Editing an antibody Fv against a Desulfovibrionaceae tetratricopeptide repeat protein

The target is a tetratricopeptide repeat protein from Desulfovibrionaceae: MPEVQAIVRYNSEACRAEREGRLDQAMLSLAMALRLAREIDRPLLEAHSKKHMGRIYARAGRPEEAELCFRMALRLRPSGFAGL

The starting Fv, with VH and VL each numbered sequentially: VH: EVQLQQSGPELVQPGASVKISCKTSGYTFIIYNMHWVKQSHGKSLEWIGGIDPLSGKTSYKQSFKDKATLTVDKSSSTAYMELNSLTSEDSAVYYCATEFGDYWGQGTLVTVSA VL: DILLTQSPAILSVSPGERVSFSCRASQSVSDRLHWFQQRINGSPRLLIEYASKLESGIPSRFSGSGSGTDFTLTINSVESEDIADYYCQQKTGGLWTFGSGTKLEIK

Backbone model:
Amino acid sequence: MPEVQAIVRYNSEACRAEREGRLDQAMLSLAMALRLAREIDRPLLEAHSKKHMGRIYARAGRPEEAELCFRMALRLRPSGFAGL
Amino acid sequence: EVQLQQSGPELVQPGASVKISCKTSGYTFIIYNMHWVKQSHGKSLEWIGGIDPLSGKTSYKQSFKDKATLTVDKSSSTAYMELNSLTSEDSAVYYCATEFGDYWGQGTLVTVSA
Amino acid sequence: DILLTQSPAILSVSPGERVSFSCRASQSVSDRLHWFQQRINGSPRLLIEYASKLESGIPSRFSGSGSGTDFTLTINSVESEDIADYYCQQKTGGLWTFGSGTKLEIK
């Protein structure tokens, strides 16, 4: 699906921006991936983006925001999944 | 602690506009999408639309596309809904809610007088 | 558009009774069906998400079941504080739909 390919590209852009210390740009790329995942009803892909946002917040020294993102990612998983 | 504080009740004339605010605290504003819900007296909940506060991108129920406008102010962590061309059909309580439905504002009563 | 049909419109039960609320979706929503409580003059309160996951702070007398198109909210022993309207909700594609609600009365 072209939407899934775009999600992969946005996630790659976010990883690159993160490595370069451009955390605001990384967050924008993840927001785009998350919106696409929501539009095509793929909650596991949405959860992946939220988890990545949490890692960025943790790296930025914002542990409360990181924890919220991780909790949001867990809420998008169906019952019975091991939460990671 | 997460809180959504809505602006106070509005009494307005037909044809006017109203802008309702939803000020958030206790979480990072851009993380959750914000949604708006209408409830007419004695009626069920009706979704109006949602907004991604990071990008400003909106989605609307079709019946509200020409009625409601959703915006955000990231610097104040506040979401807004403007209702235009008010009629008696728009008299209702309006709620803001975070995207998982776990946090809701207290509601804003809008009364459109004859 | 996905429609959520709740039945009955009103449930009237005695304290301590078991009560069940029905929600039927016009097409499958998998397990992505959520339940809300709204007491008189109150804001909606999330009870159950993803059909059966009880929200933190919600009493264990509440439970949810179902998947696909048929969903049930159950209170295994109704208390007077449970007098409220109950709504089901789905969020496919980031678009919300609420059922019409079921009013719980206690006699």
């Amino acid at each position: 699906m072209p939407e899934v390919q775009a999600i992969v590209r946005y996630n790659s852009e976010a990883c690159r921006a993160e490595r370069e210390g451009r955390l605001d740009q990384a967050m924008l790329s993840l927001a785009m991936a998350l919106r696409l995942a929501r539009e095509i009803d793929r909650p596991l892909l949405e959860a992946h983006s939220k988890k990545h946002m949490g890692r960025i917040y943790a790296r930025a020294g914002r542990p409360e925001e990181a924890e919220l993102c991780f909790r949001m990612a867990l809420r998008l998983r169906p019952s019975g999944f091991a939460g990671l | 602690e997460v809180q959504l504080q809505q602006s106070g009740p509005e009494l307005v004339q037909p044809g006017a506009s109203v802008k309702i605010s939803c000020k958030t605290s206790g979480y990072t504003f851009i993380i959750y999408n914000m949604h708006w819900v209408k409830q007419s007296h004695g009626k069920s909940l009706e979704w109006i639309g949602g907004i991604d506060p990071l990008s400003g991108k909106t989605s609307y129920k079709q019946s509200f596309k020409d009625k409601a406008t959703l915006t955000v102010d990231k610097s104040s962590s506040t979401a807004y809904m403007e209702l235009n061309s008010l009629t008696s059909e728009d008299s209702a309580v309006y709620y803001c809610a975070t995207e998982f439905g776990d946090y809701w504002g207290q509601g804003t009563l809008v009364t459109v007088s004859a | 558009d996905i429609l959520l049909t709740q039945s009955p419109a009103i449930l009237s039960v005695s304290p301590g009774e078991r009560v069940s609320f029905s929600c039927r979706a016009s097409q499958s929503v998998s397990d992505r069906l959520h339940w809300f409580q709204q007491r008189i003059n109150g804001s909606p309160r999330l009870l159950i998400e993803y059909a059966s996951k009880l929200e933190s702070g919600i009493p264990s007398r509440f439970s949810g079941s179902g998947s696909g198109t048929d969903f049930t909210l159950t209170i295994n022993s109704v208390e007077s504080e449970d007098i409220a309207d109950y709504y089901c909700q789905q969020k496919t594609g980031g678009l919300w739909t609420f059922g019409s609600g079921t009013k719980l009365e206690i006699k």

All structures and outcomes here are computed predictions, and none has been tested at the bench.

Applied to the starting design in round 1, VH Y32F is predicted to disfavor binding. VH Tyr32 rests against target Met72, and without its hydroxyl the complex has no reliable modelled arrangement. The contacts don't explain why, since phenylalanine keeps the ring.

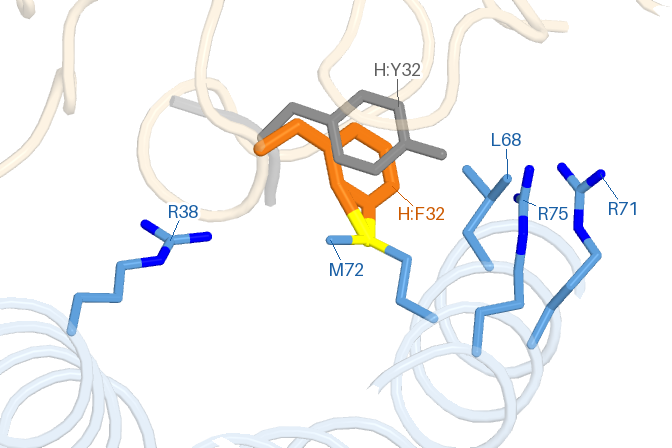
VH Y32F near target Met72 and Arg75, with the old side chain gray, the new one orange and target residues blue. These views use one predicted model apiece and draw its polar contacts as dashes; the text goes by what most predictions agree on, which may be fewer bonds.

In round 2, with VH K57R in place, predicted binding is about the same. VH Lys57 forms a salt bridge with target Glu39 but lies against the like-charged target Arg35. Arginine trades that bridge for packing against target Met32 and keeps the positive charge. The parent sequence stays.

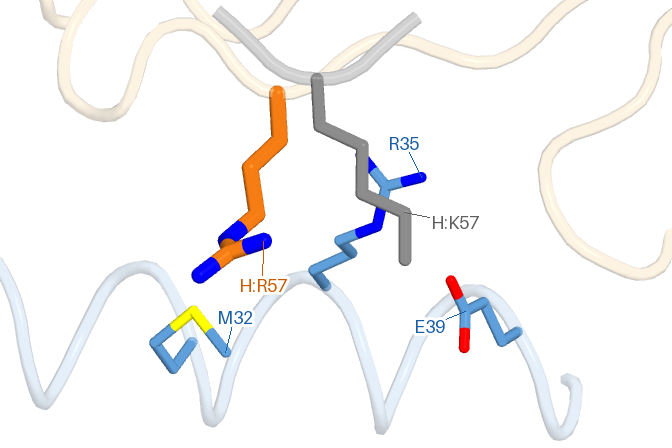
VH K57R beside target Met32, Arg35 and Glu39.

When it comes to VH N33E/K57V in round 3, modelled binding gets better. VH Asn33 only grazes target Arg38, whereas glutamate makes salt bridges to both target Arg35 and Arg38. VH Val57 gives up the bridge to target Glu39 but touches Arg35 without repelling it. Both edits suit this basic patch, so neither gets sole credit. The pair enters the parent sequence.

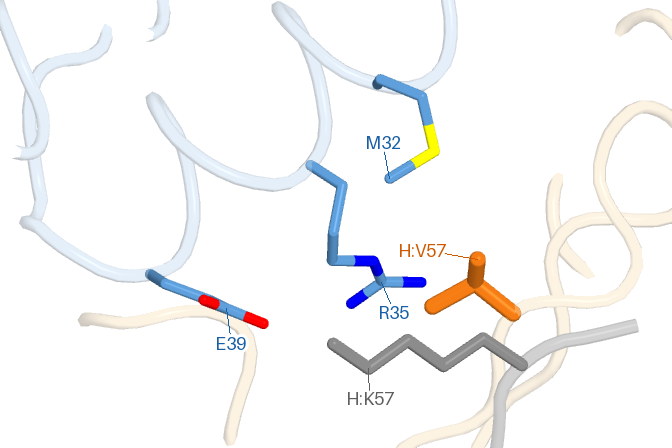
VH K57V beside target Met32, Arg35 and Glu39.

In round 4, VL D31N/G94H is predicted to weaken binding. VL Asn31 loses a faint contact with target Ser79. VL His94 lies against target Arg35, Arg38 and Glu39 and hydrogen-bonds to the Arg35 backbone. Elsewhere, VH Leu54 lets go of target Met27 and Leu28, and VL Tyr50 stops packing against target Arg75. Those losses may outweigh the gains, and both edits are dropped.

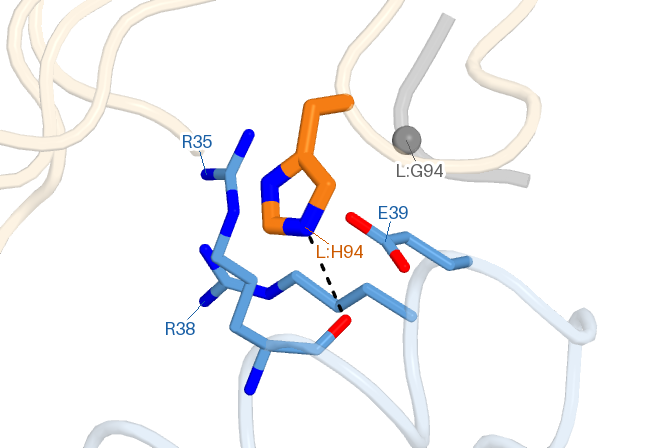
VL G94H with target Arg35, Arg38 and Glu39.

Round 5's edit, VL G94W, greatly boosts predicted affinity and is kept. Glycine at this CDR-L3 position hardly reaches target Arg38, while tryptophan spreads across target Arg35, Arg38 and Glu39. These charged side chains have aliphatic stems that a broad ring can cover, which probably more than repays the lost packing of VL Thr92 against target Asp41.

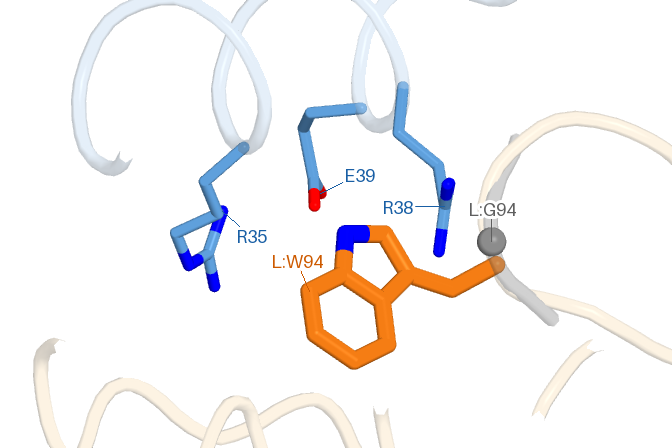
VL G94W with target Arg35, Arg38 and Glu39.

Applied to the parent sequence in round 6, VH S59F strongly disfavors modelled binding. VH Ser59, in CDR-H2, brushes target Glu39. Phenylalanine finds no stable partner, and VH Glu33 loses its packing against target Arg38. The ring may lack room with VL Trp94 on the same patch, and serine stays.

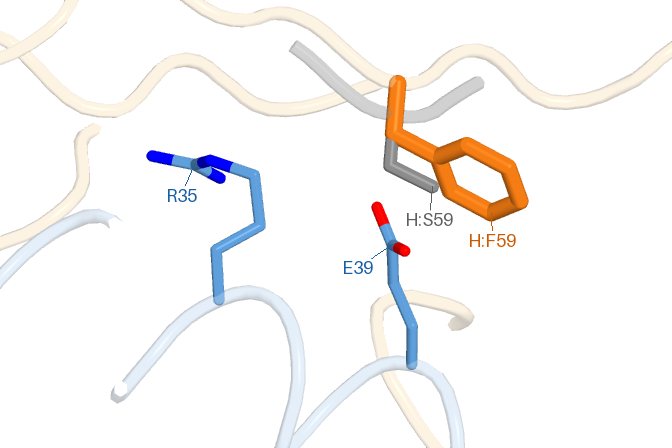
VH S59F near target Arg35 and Glu39.

With VH I30T in place for round 7, the Fv is expected to bind better, and the edit is carried forward. Both side chains only skim target Tyr57, and neighboring VH Ile31 loses contact with target Cys69. The contacts don't account for the gain.

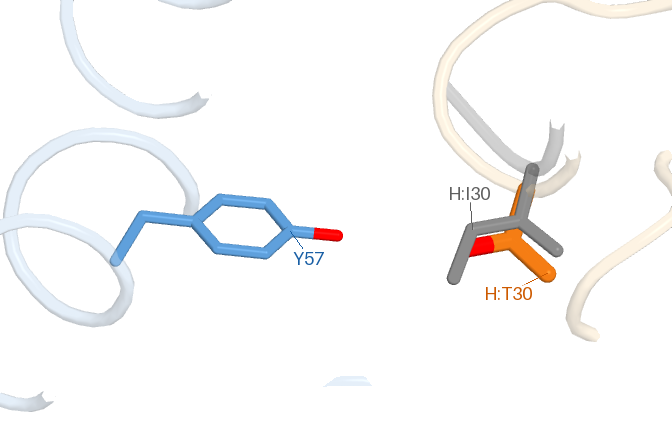
VH I30T near target Tyr57.

As for round 8, VH S59F with VL R32N, predicted binding gets far worse and no dependable structure emerges. Asparagine cannot replace the salt bridge from VL Arg32 to target Asp41. However, VH S59F has already done badly alone, so the cost of losing that bridge is unknown. Neither edit is kept.

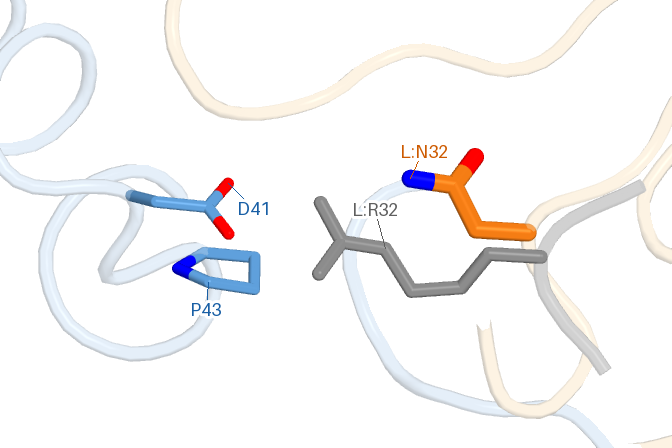
VL R32N, laid onto the earlier design's pose, near target Asp41 and Pro43.

In round 9, VH I31Y/V57W is predicted to weaken binding sharply. VH Ile31 sits against target Tyr57, Glu65, Leu68 and Met72, with a backbone hydrogen bond to target Lys50. Tyrosine gains a hydrogen bond to target Arg62 but loses Lys50 and Met72, and VH Thr28 comes off target Glu65. VH Trp57 extends valine's contacts to target Leu36 and Glu39. The disturbed CDR-H1 is a plausible culprit, though the pair can't establish that, and both edits are discarded.

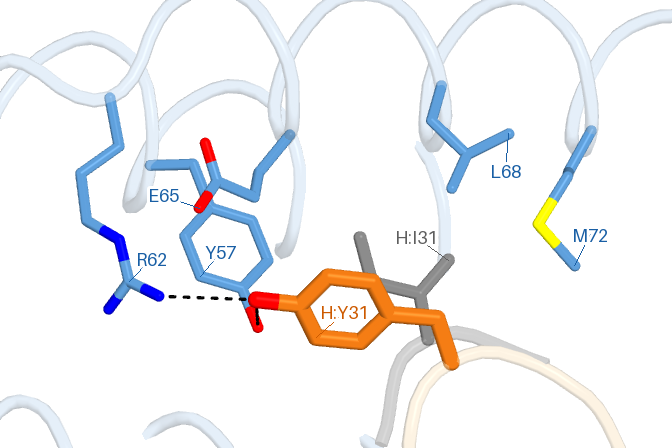
VH I31Y among target Tyr57, Arg62, Glu65, Leu68 and Met72.

Round 10's edits, VH D102G and VL T92S, severely compromise predicted affinity and are dropped. Glycine removes the CDR-H3 salt bridge to target Arg75, and VH Ile31 slips off target Met72. VL position 92 only grazes target Asp41 either way, so the lost bridge is the likelier cause.

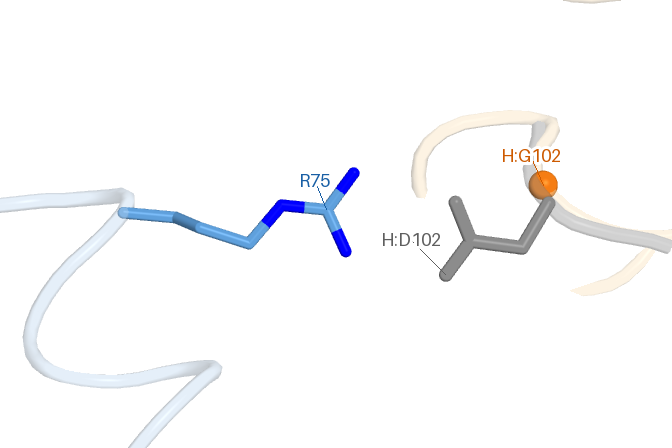
VH D102G beside target Arg75.

Applied to the parent sequence in round 11, VH S59F with VL W94G is predicted to favor binding, and both are adopted. The tryptophan's broad contact disappears, but VH Phe59 now lies against target Arg35. VH Glu33 regains its salt bridge to that arginine, and VL Thr92 returns to target Asp41. Set against round 6, this suggests that the two rings compete for one patch, where either serves better than both.

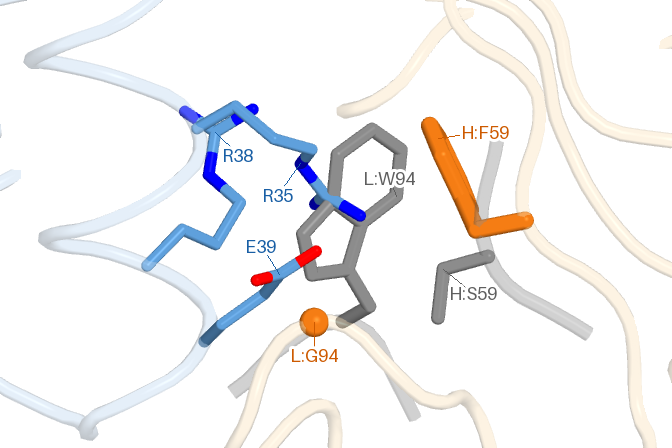
VL W94G and VH S59F with target Arg35, Arg38 and Glu39.

With VH D52E/F59I in place for round 12, the Fv is expected to bind far worse, so the parent sequence stands. Either acid at VH 52 scarcely reaches target Ala31, while isoleucine loses the ring's contact with target Arg35. A branched side chain may be a poor substitute for a flat face against arginine, though the edits aren't separated.

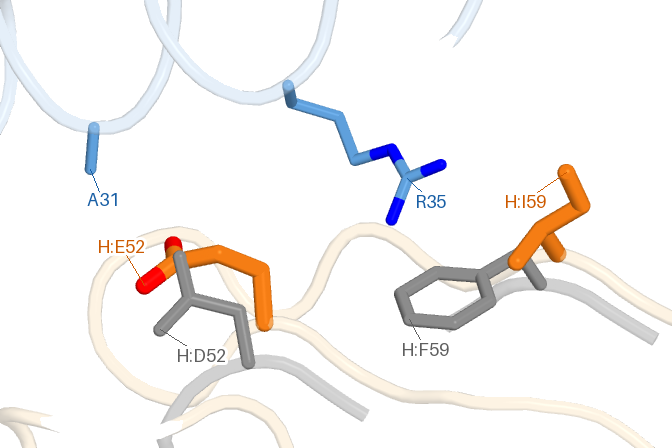
VH D52E/F59I near target Ala31 and Arg35.

When it comes to VH D102Y in round 13, modelled binding gets worse. The salt bridge to target Arg75 becomes a glancing touch, VH Phe100 loses target Arg75 and Leu76, and VH Ile31 swaps target Met72 for Cys69. Together with round 10, this points to a need for negative charge here, and aspartate stays.

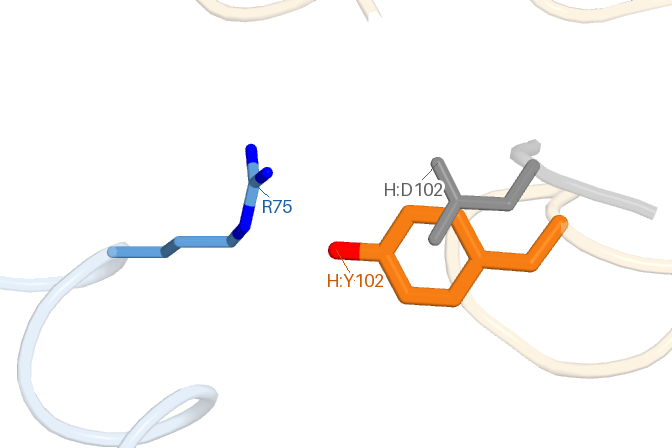
VH D102Y beside target Arg75.

In round 14, VH I31Y alone is predicted to weaken binding greatly and is rejected. Isoleucine nestles among target Tyr57, Glu65, Leu68 and Met72, whereas the tyrosine variant cannot be placed with confidence. The ring is probably too bulky for this spot, which also fits round 9.

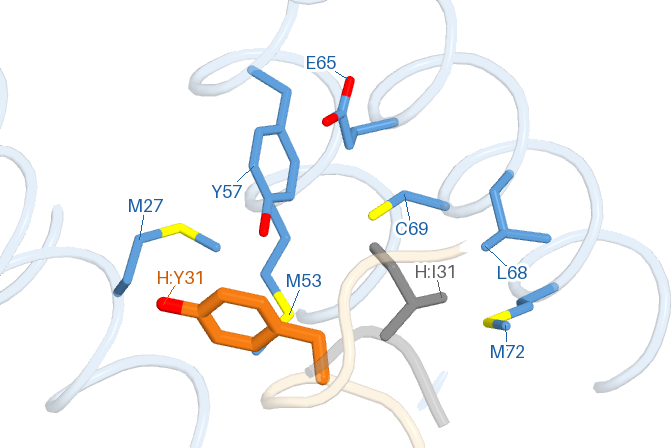
VH I31Y among target Tyr57, Glu65, Leu68 and Met72.

Round 15's edits, VH E33Q and VL G93L, badly compromise predicted affinity and leave no trustworthy complex. Glutamine removes the charge that pairs with target Arg35 and Arg38. Leucine adds bulk where VL Gly93 skims target Arg38, Glu39 and Asp41. Either could be responsible, and neither is kept.

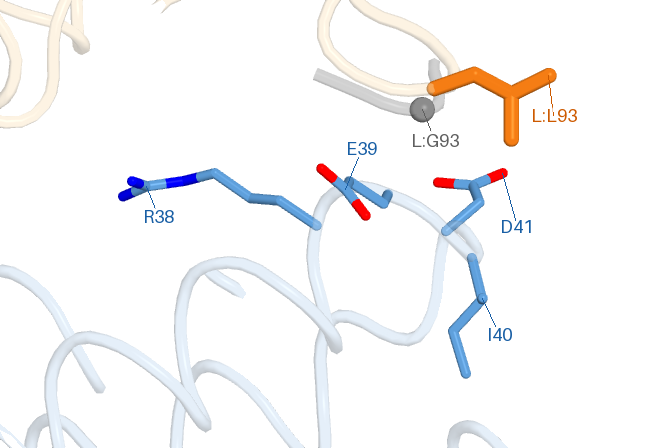
VL G93L near target Arg38, Glu39, Ile40 and Asp41.

Applied to the parent sequence in round 16, VH Y32F/F100W is predicted to be roughly binding-neutral and is not adopted. VH Phe32 keeps target Met72 and adds Leu68, while VH Trp100 keeps target Arg75 and Leu76 but loses Met72. Elsewhere, VL Asp31 trades a hydrogen bond to target Ser79 for a salt bridge to target Arg77. Gains and losses may cancel, and the penalty for VH Y32F in round 1 seems to depend on context.

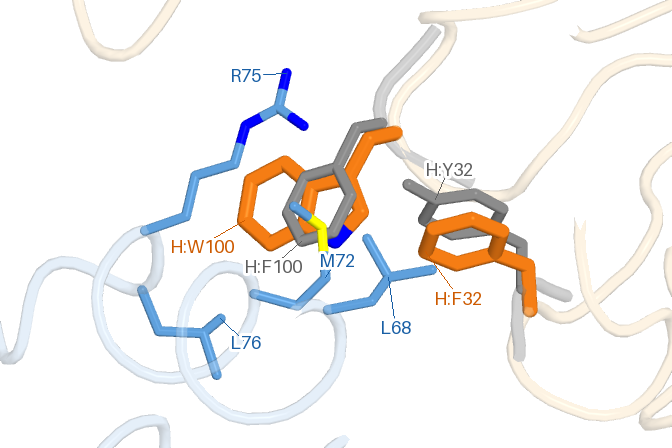
VH Y32F/F100W with target Leu68, Met72, Arg75 and Leu76.

The best design comes from round 11 and is predicted to bind far better than the start. It carries VH I30T/N33E/K57V/S59F, with VL back at its original sequence: VH: EVQLQQSGPELVQPGASVKISCKTSGYTFTIYEMHWVKQSHGKSLEWIGGIDPLSGVTFYKQSFKDKATLTVDKSSSTAYMELNSLTSEDSAVYYCATEFGDYWGQGTLVTVSA VL: DILLTQSPAILSVSPGERVSFSCRASQSVSDRLHWFQQRINGSPRLLIEYASKLESGIPSRFSGSGSGTDFTLTINSVESEDIADYYCQQKTGGLWTFGSGTKLEIK

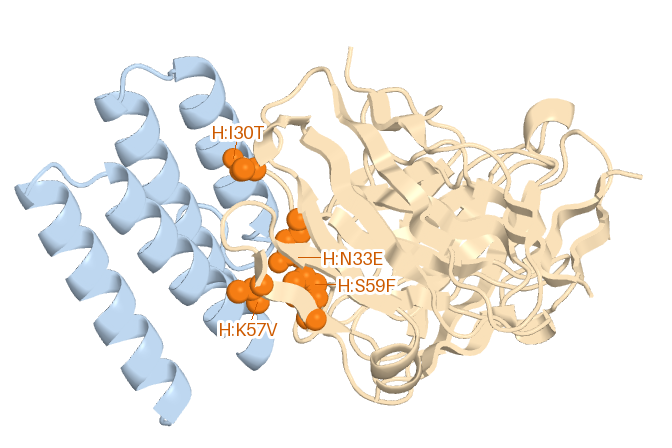
The final complex, with the target pale blue, the binder pale orange and side chains that differ from the start as orange spheres.

The predictions favor acids facing the target's arginines: VH Glu33 at Arg35 and Arg38, VH Glu99 at Arg38, and VH Asp102 and VL Glu49 at Arg75. Around target Arg35, they favor a neutral valine at VH 57, tested only alongside VH Glu33, and one aromatic ring, from VH Phe59 or VL Trp94.

The hydrophobic surface around target Met72 is best served in the models by compact VH Ile31 and aromatics at VH 32 and 100, with threonine preferred to isoleucine at VH 30. VH Thr28 on target Glu65, VH Leu54 on target Met27 and Ala31, and VL Arg32 on target Asp41 add support. The predictions argue against tyrosine at VH 31, removing the acid at VH 102, and combining VH Phe59 with VL Trp94.